# Shaping a nanobody against a DUF7660 protein

The target is a small DUF7660 domain-containing protein. Its site spans helices and neighbouring loops, mixing aromatic and other nonpolar side chains with acidic ones.

Target sequence: MLDEFFPISSKDDLVKLISALAKDFKENPDEWENKDLSSYLEAVASWIEDMDGYYENTNQPIPKDTNWKVFADILMAAKVYE

Starting nanobody: EVQLVESGGGLVQPGGSLRLSCAASGFLFQFYTMSWVRQAPGKGLEWIGRIDLFVKTYYNPSLKSLVTISRDNSKNTLYLQMNSLRAEDTATYYCARSYYKRPGELDIWGQGTTVTVSS

Structure prediction before any mutation:
């Protein structure tokens, strides 16, 4: 379960999450909205463009800079964001 | 094991209020659109509304003044607040999940919680 890797606060946490994402794609491809590299990267870009609204509306600080947690959020959102 | 479990149903008097909960597990709740749908006895499904990952809500126009949908991502929980309940609101209430851009394609459903409005 991807939610077992929360909270993300360190480089090592992110490495473990990314490894889990790679395994999740291989084992559960039908759970991924973005099923190829091109669509996934487009989703990453779209999320980064829109993400301030997510943080604001969920009562979290809007990130001014990237950090391990924000990077993890991007990668997880891009699984299902379009 | 993706799961949605509704709770909070029961018997309520006409004019009363009730809040339903939907507990989510096994998926990244915060990144999905969540919907409420109901089914009165012997009737078809009636869409109530949805809340997306940006916390924007959309409602069935005929129910908009009676319901409020909210979510708490820290608890993986979706809520439906219902007010001024009438006998015609007696139904099984379901929560369901969808992707942000395909909100009408409800892929995972709970088993439902029953609300009975009766004096």
């Amino acid at each position: 379960m991807l939610d077992e890797f929360f909270p993300i606060s360190s480089k090592d946490d992110l490495v473990k999450l990314i490894s889990a994402l790679a395994k999740d794609f291989k084992e559960n491809p039908d759970e991924w909205e973005n099923k190829d590299l091109s669509s996934y990267l487009e989703a990453v870009a779209s999320w980064i463009e829109d993400m301030d609204g997510y943080y604001e509306n969920t009562n979290q600080p809007i990130p001014k800079d990237t950090n391990w947690k924000v990077f993890a959020d991007i990668l997880m959102a891009a699984k299902v964001y379009e | 094991e993706v799961q949605l479990v509704e709770s909070g149903g029961g018997l309520v008097q006409p004019g009363g209020s009730l809040r339903l909960s939907c507990a989510a597990s096994g998926f990244l709740f915060q990144f999905y659109t969540m919907s409420w749908v109901r089914q009165a006895p012997g009737k078809g499904l009636e869409w109530i509304g949805r809340i997306d990952l940006f916390v924007k809500t959309y409602y069935n126009p005929s129910l908009k003044s009676l319901v409020t949908i909210s979510r708490d991502n820290s608890k993986n929980t979706l809520y439906l607040q219902m007010n001024s309940l009438r006998a015609e609101d007696t139904a099984t209430y379901y929560c369901a999940r969808s992707y942000y851009k395909r909100p009408g394609e409800l892929d995972i459903w709970g088993q439902g919680t029953t609300v009975t409005v009766s004096s």

Everything said here about binding, structures and outcomes alike, is computed rather than measured. Each step mutates the running best, initially the starting nanobody. Numbering is sequential along each chain, not by an antibody scheme.

## 1. What does Leu28Val/Gln30Leu do in CDR1?

The pair ranks far worse. In this first binding loop, Leu28 rests against the target's Leu2 and Met76, and Gln30 against its Tyr54. Valine has less reach, and leucine lacks glutamine's polar amide. Either could matter, but the variant has no reliable pose to inspect.

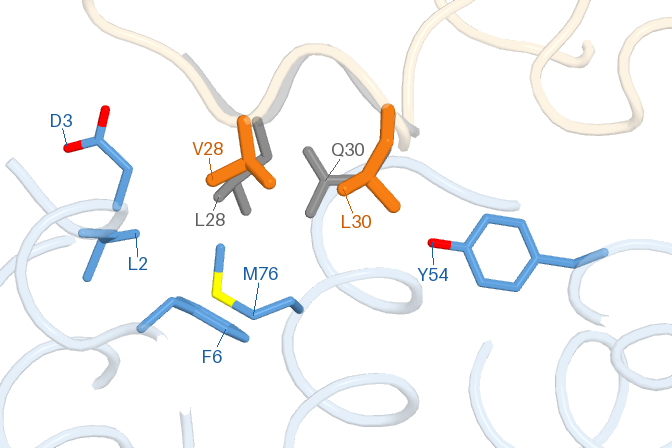
Leu28Val/Gln30Leu beside target Leu2, Tyr54 and Met76, with old side chains in gray, new ones in orange and target residues in blue. In every panel, a dashed line is a polar contact in that particular model; the text goes by what most predictions agree on, which may be fewer bonds.

## 2. How does Gln30Leu/Val55Asn fare?

It ranks far worse, and its placement is uncertain. Besides altering the contact with target Tyr54, it puts a polar amide where CDR2's Val55 meets target Asn57. Gln30Leu is common to both steps so far, but without a test alone it cannot take the blame.

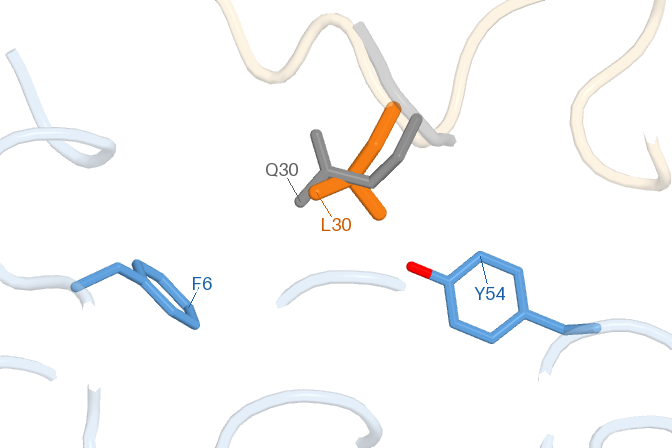
Gln30Leu with target Phe6 and Tyr54.

## 3. What happens with Lys101His in CDR3?

The design ranks better and becomes the running best. Lysine lay against the target's terminal Glu82 without forming a salt bridge. Histidine keeps that contact, hydrogen-bonds to the Glu82 backbone and also meets target Tyr81. A compact polar ring seems to suit this spot.

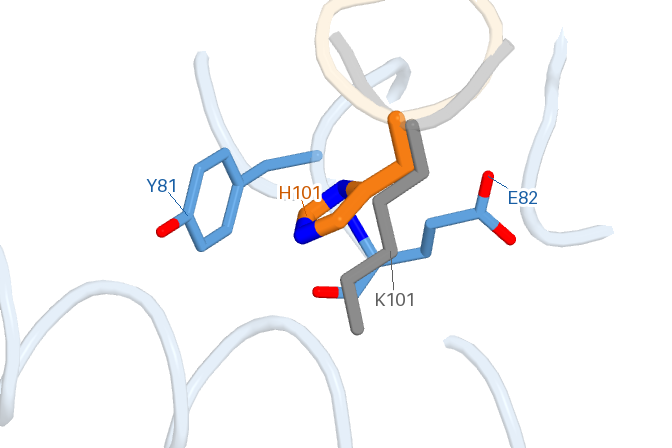
Lys101His with target Tyr81 and Glu82.

## 4. Where does Gln30Met/His101Arg land?

Far worse than the running best, with no dependable pose. Gln30 only grazes target Phe6 and Tyr54 at this stage, while His101 holds its new contacts. Trading that ring for a long, charged arginine may undo them, though methionine could contribute too.

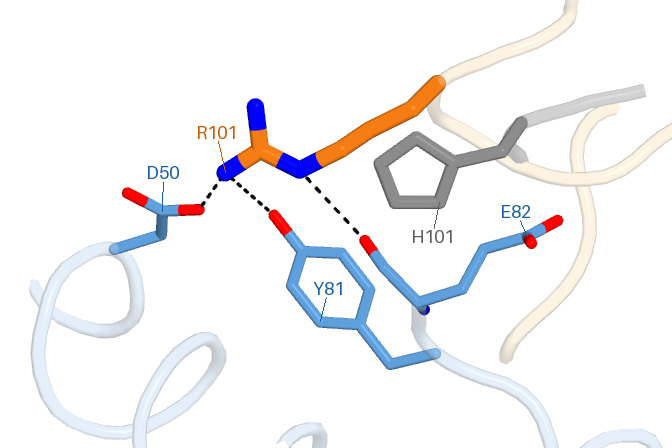
His101Arg with target Asp50, Tyr81 and Glu82.

## 5. What does Val55Pro do in CDR2?

This mutation ranks far worse. Valine leans on Asn57 in a target helix, whereas the proline variant cannot be placed with confidence. Proline restricts the backbone and removes its amide hydrogen, which may distort the loop carrying the nanobody's Leu53 and Phe54.

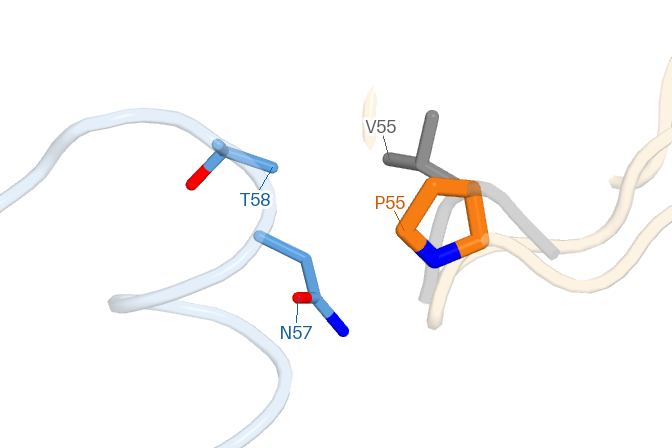
Val55Pro with target Asn57 and Thr58.

## 6. What comes of Leu53Glu/Phe54Tyr?

The ranking is far worse, and no clear pose emerges. Leu53 and Phe54 both cover target Trp47, and Phe54 also touches the target's Asp50, Gly53, Tyr54 and Tyr81. Burying a new charge or hydroxyl in this largely aromatic patch is plausibly costly, although the two effects cannot be separated.

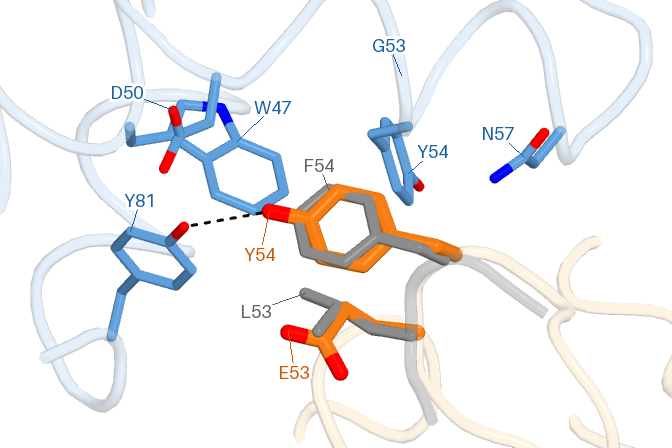
Leu53Glu/Phe54Tyr with target Trp47, Asp50, Tyr54 and Tyr81.

## 7. How does Tyr58Asp/Tyr100Pro compare?

It ranks better, and both mutations are carried forward. In CDR3, Tyr100 touched target Tyr81, while proline nestles against both Val80 and Tyr81 and may steady the loop. Position 58 in CDR2 has no lasting target contact before or after. Proline offers the more visible explanation, but an indirect benefit from aspartate remains possible.

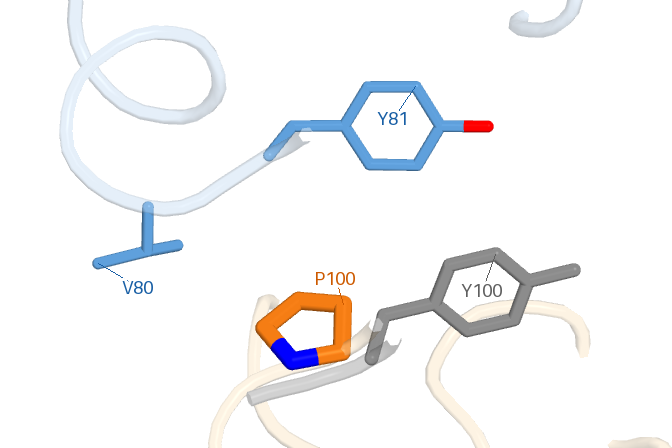
Tyr100Pro with target Val80 and Tyr81.

## 8. What about Phe31Trp/Pro100Ile?

This pair ranks far worse and lacks a trustworthy pose. CDR1's Phe31 sits among the target's helical residues Trp47, Tyr54, Asp73, Met76 and Ala77, where tryptophan may be too bulky. Isoleucine also removes proline's backbone constraint beside target Val80 and Tyr81.

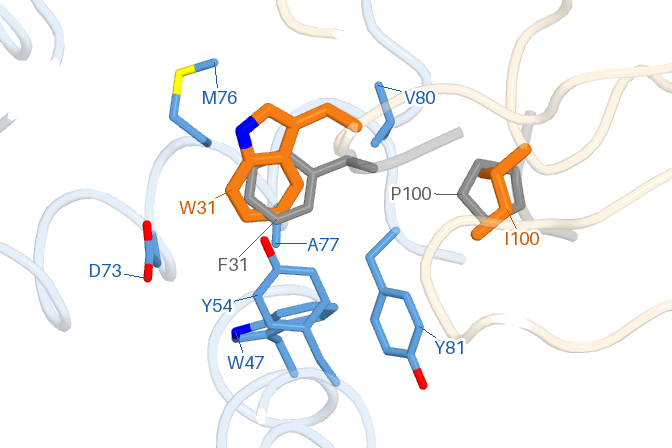
Phe31Trp/Pro100Ile with target Trp47, Tyr54, Met76, Val80 and Tyr81.

## 9. What is the effect of Phe54Pro?

The design ranks far worse, leaving its position on the target unresolved. Phe54 supplies both a ring for the patch around target Trp47 and a backbone hydrogen bond to target Asn57. Proline cannot cover the same surface and may bend the backbone away from that bond.

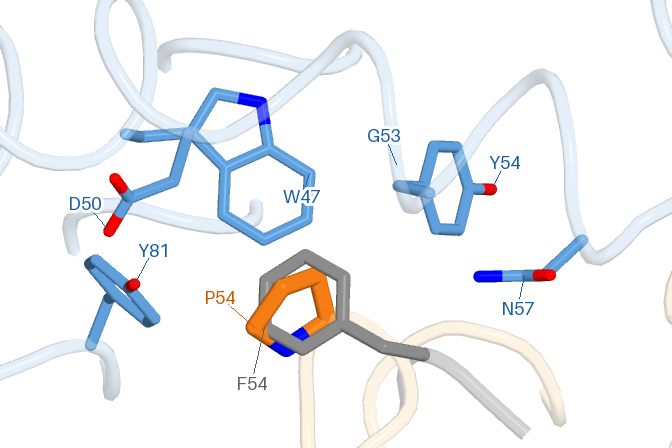
Phe54Pro with target Trp47, Tyr54, Asn57 and Tyr81.

## 10. How does Tyr32Asn/His101Phe rank?

Far worse, with no convincing pose. CDR1's Tyr32 covers target Val80, which a small polar asparagine would probably do less well. Phenylalanine keeps a ring at position 101 but lacks histidine's nitrogens for hydrogen bonding to the target's Glu82 backbone. Either loss could explain the result.

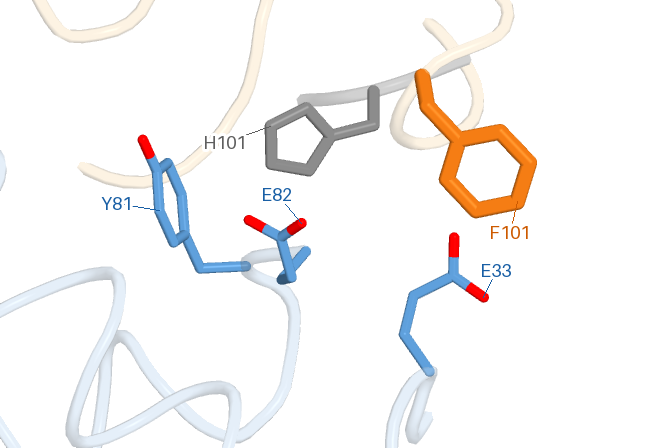
His101Phe laid onto the earlier design's pose, with target Glu33, Tyr81 and Glu82.

## 11. What does Tyr99Ile do in CDR3?

It ranks far worse. Tyr99 lies against target Glu31 and Val80 and hydrogen-bonds to the Glu31 backbone. The variant's contacts are uncertain, but isoleucine's shorter, nonpolar side chain cannot make that bond, suggesting that reach and a hydrogen-bond donor matter here.

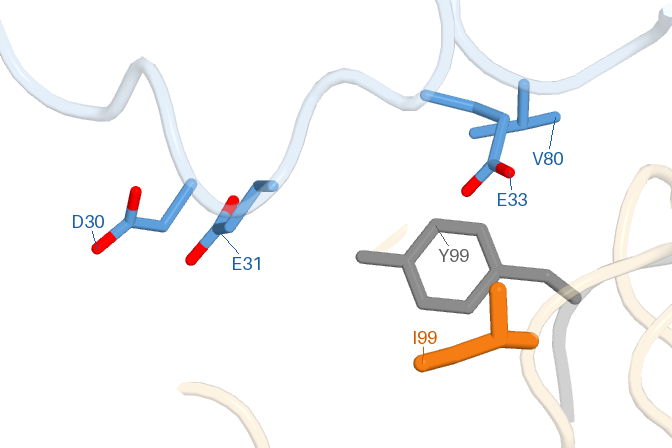
Tyr99Ile with target Asp30, Glu31, Glu33 and Val80.

## 12. What follows from Arg102Ser?

A far worse ranking follows. Arg102 in CDR3 forms a salt bridge with target Glu33, whereas serine finds no stable partner. The nanobody's Pro100 also loses contact with target Tyr81, so arginine may help position the surrounding loop.

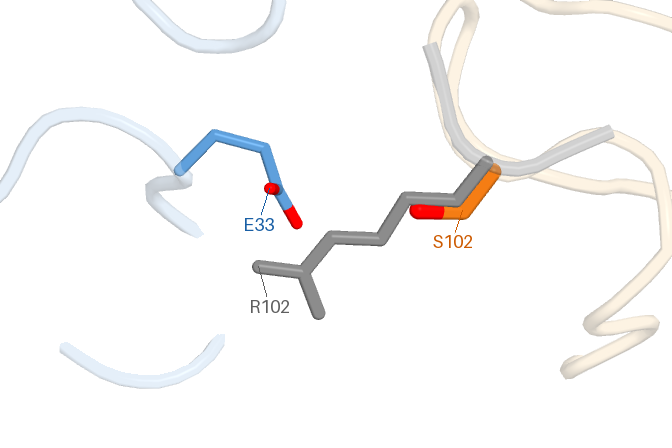
Arg102Ser with target Glu33.

## 13. Where does Leu28Pro/Arg102Lys stand?

It ranks worse. Leu28 now reaches target Leu2, Asp3, Phe6 and Met76, and proline retains only Met76. Lysine preserves the salt bridge to target Glu33, yet the nanobody's Pro100 again parts from target Tyr81. The retained charge might explain why the drop is milder than with serine, though neither mutation is isolated.

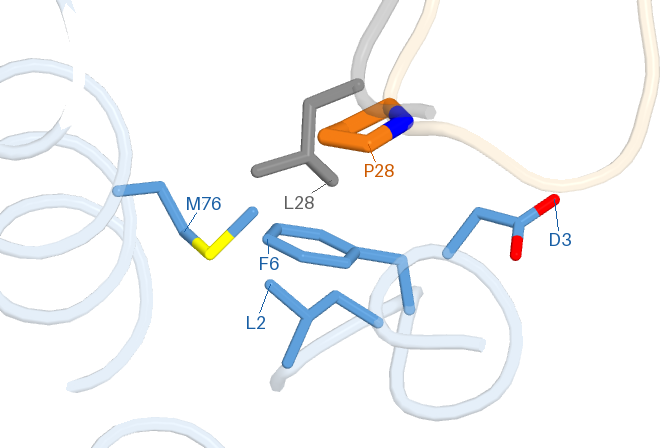
Leu28Pro with target Leu2, Asp3, Phe6 and Met76.

## 14. What happens with Tyr99Arg?

The mutation ranks better and joins the running best. Arginine gives up tyrosine's contacts with target Glu31 and Val80, instead hydrogen-bonding to the target's Asp30 backbone and lying along its Glu33 in a salt bridge. A long, positive donor appears to suit this acidic stretch, despite the like charge of target Lys35 nearby.

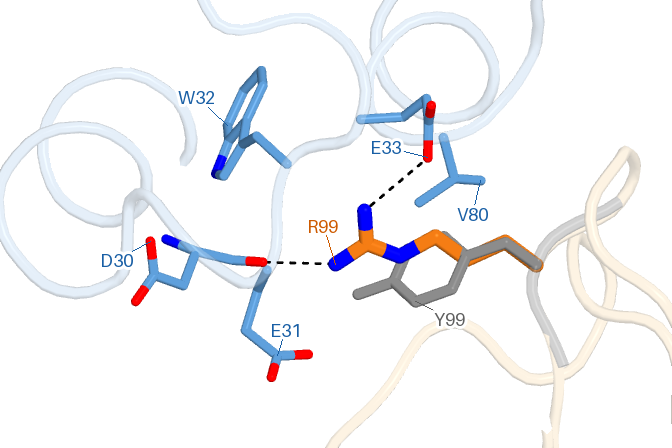
Tyr99Arg with target Asp30, Glu31, Glu33 and Val80.

## 15. How does Phe27Met fare in CDR1?

It ranks about the same, so the running best keeps phenylalanine. Both side chains merely brush target Asp3, consistent with a peripheral position where swapping one nonpolar residue for another matters little.

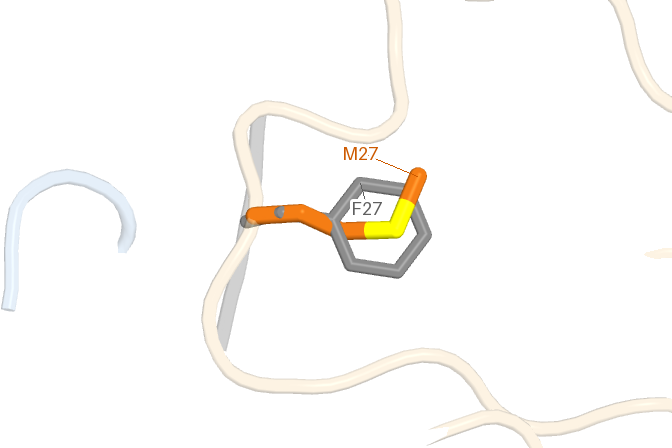
Phe27Met, with no target residue close enough to be drawn.

## 16. What does Arg99Ser do?

This variant ranks far worse and cannot be reliably placed. Serine has no charge to pair with target Glu33 and is probably too short to reach the target's Asp30 backbone. Alongside tyrosine, isoleucine and arginine, it suggests that position 99 needs length as well as a donor.

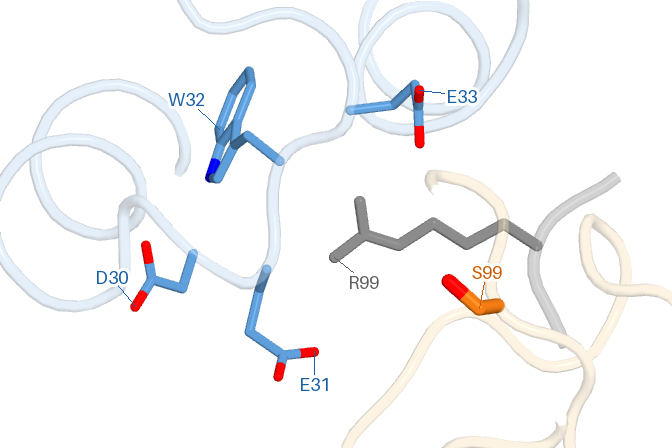
Arg99Ser laid onto the earlier design's pose, with target Asp30, Glu31, Trp32 and Glu33.

## What does this target want from a binder?

The overall best carries Tyr58Asp/Tyr99Arg/Tyr100Pro/Lys101His. It ranks far better than the start, and its predicted interface is moderately confident.

Final nanobody: EVQLVESGGGLVQPGGSLRLSCAASGFLFQFYTMSWVRQAPGKGLEWIGRIDLFVKTDYNPSLKSLVTISRDNSKNTLYLQMNSLRAEDTATYYCARSRPHRPGELDIWGQGTTVTVSS

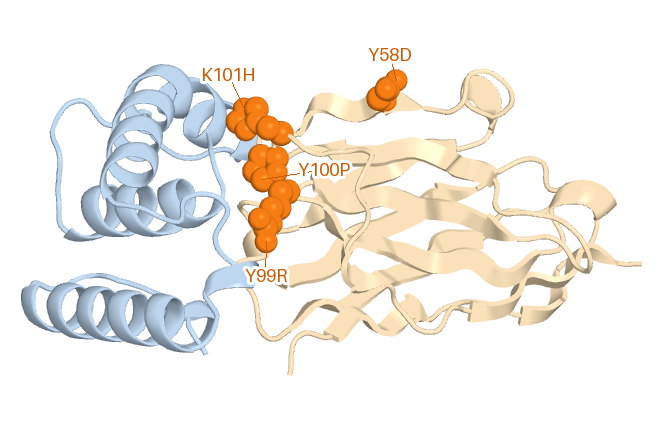
The final complex, with the target pale blue, the nanobody pale orange and side chains that differ from the start as orange spheres.

The predictions favor a nonpolar centre, with the binder's Phe31, Leu53 and Phe54 gathered around target Trp47. Around it, they favor keeping Leu28 against the target's Leu2, Phe6 and Met76, Gln30 against its Tyr54, Tyr32 on its Val80 and Val55 beside its Asn57. Much of this evidence comes from paired mutations, so individual preferences are tentative.

In CDR3, they favor long, positive side chains facing the acidic stretch: Arg99 and Arg102 pair with target Glu33, and the unchanged Arg97 with target Glu31. Compact rings appear to suit the target's end, with Pro100 on its Val80 and Tyr81, and His101 hydrogen-bonding to its Glu82 backbone.

The predictions argue most clearly against proline at binder positions 54 and 55, and against short, uncharged residues at 99 and 102. More tentatively, they discourage adding charge, polarity or bulk to the nonpolar centre.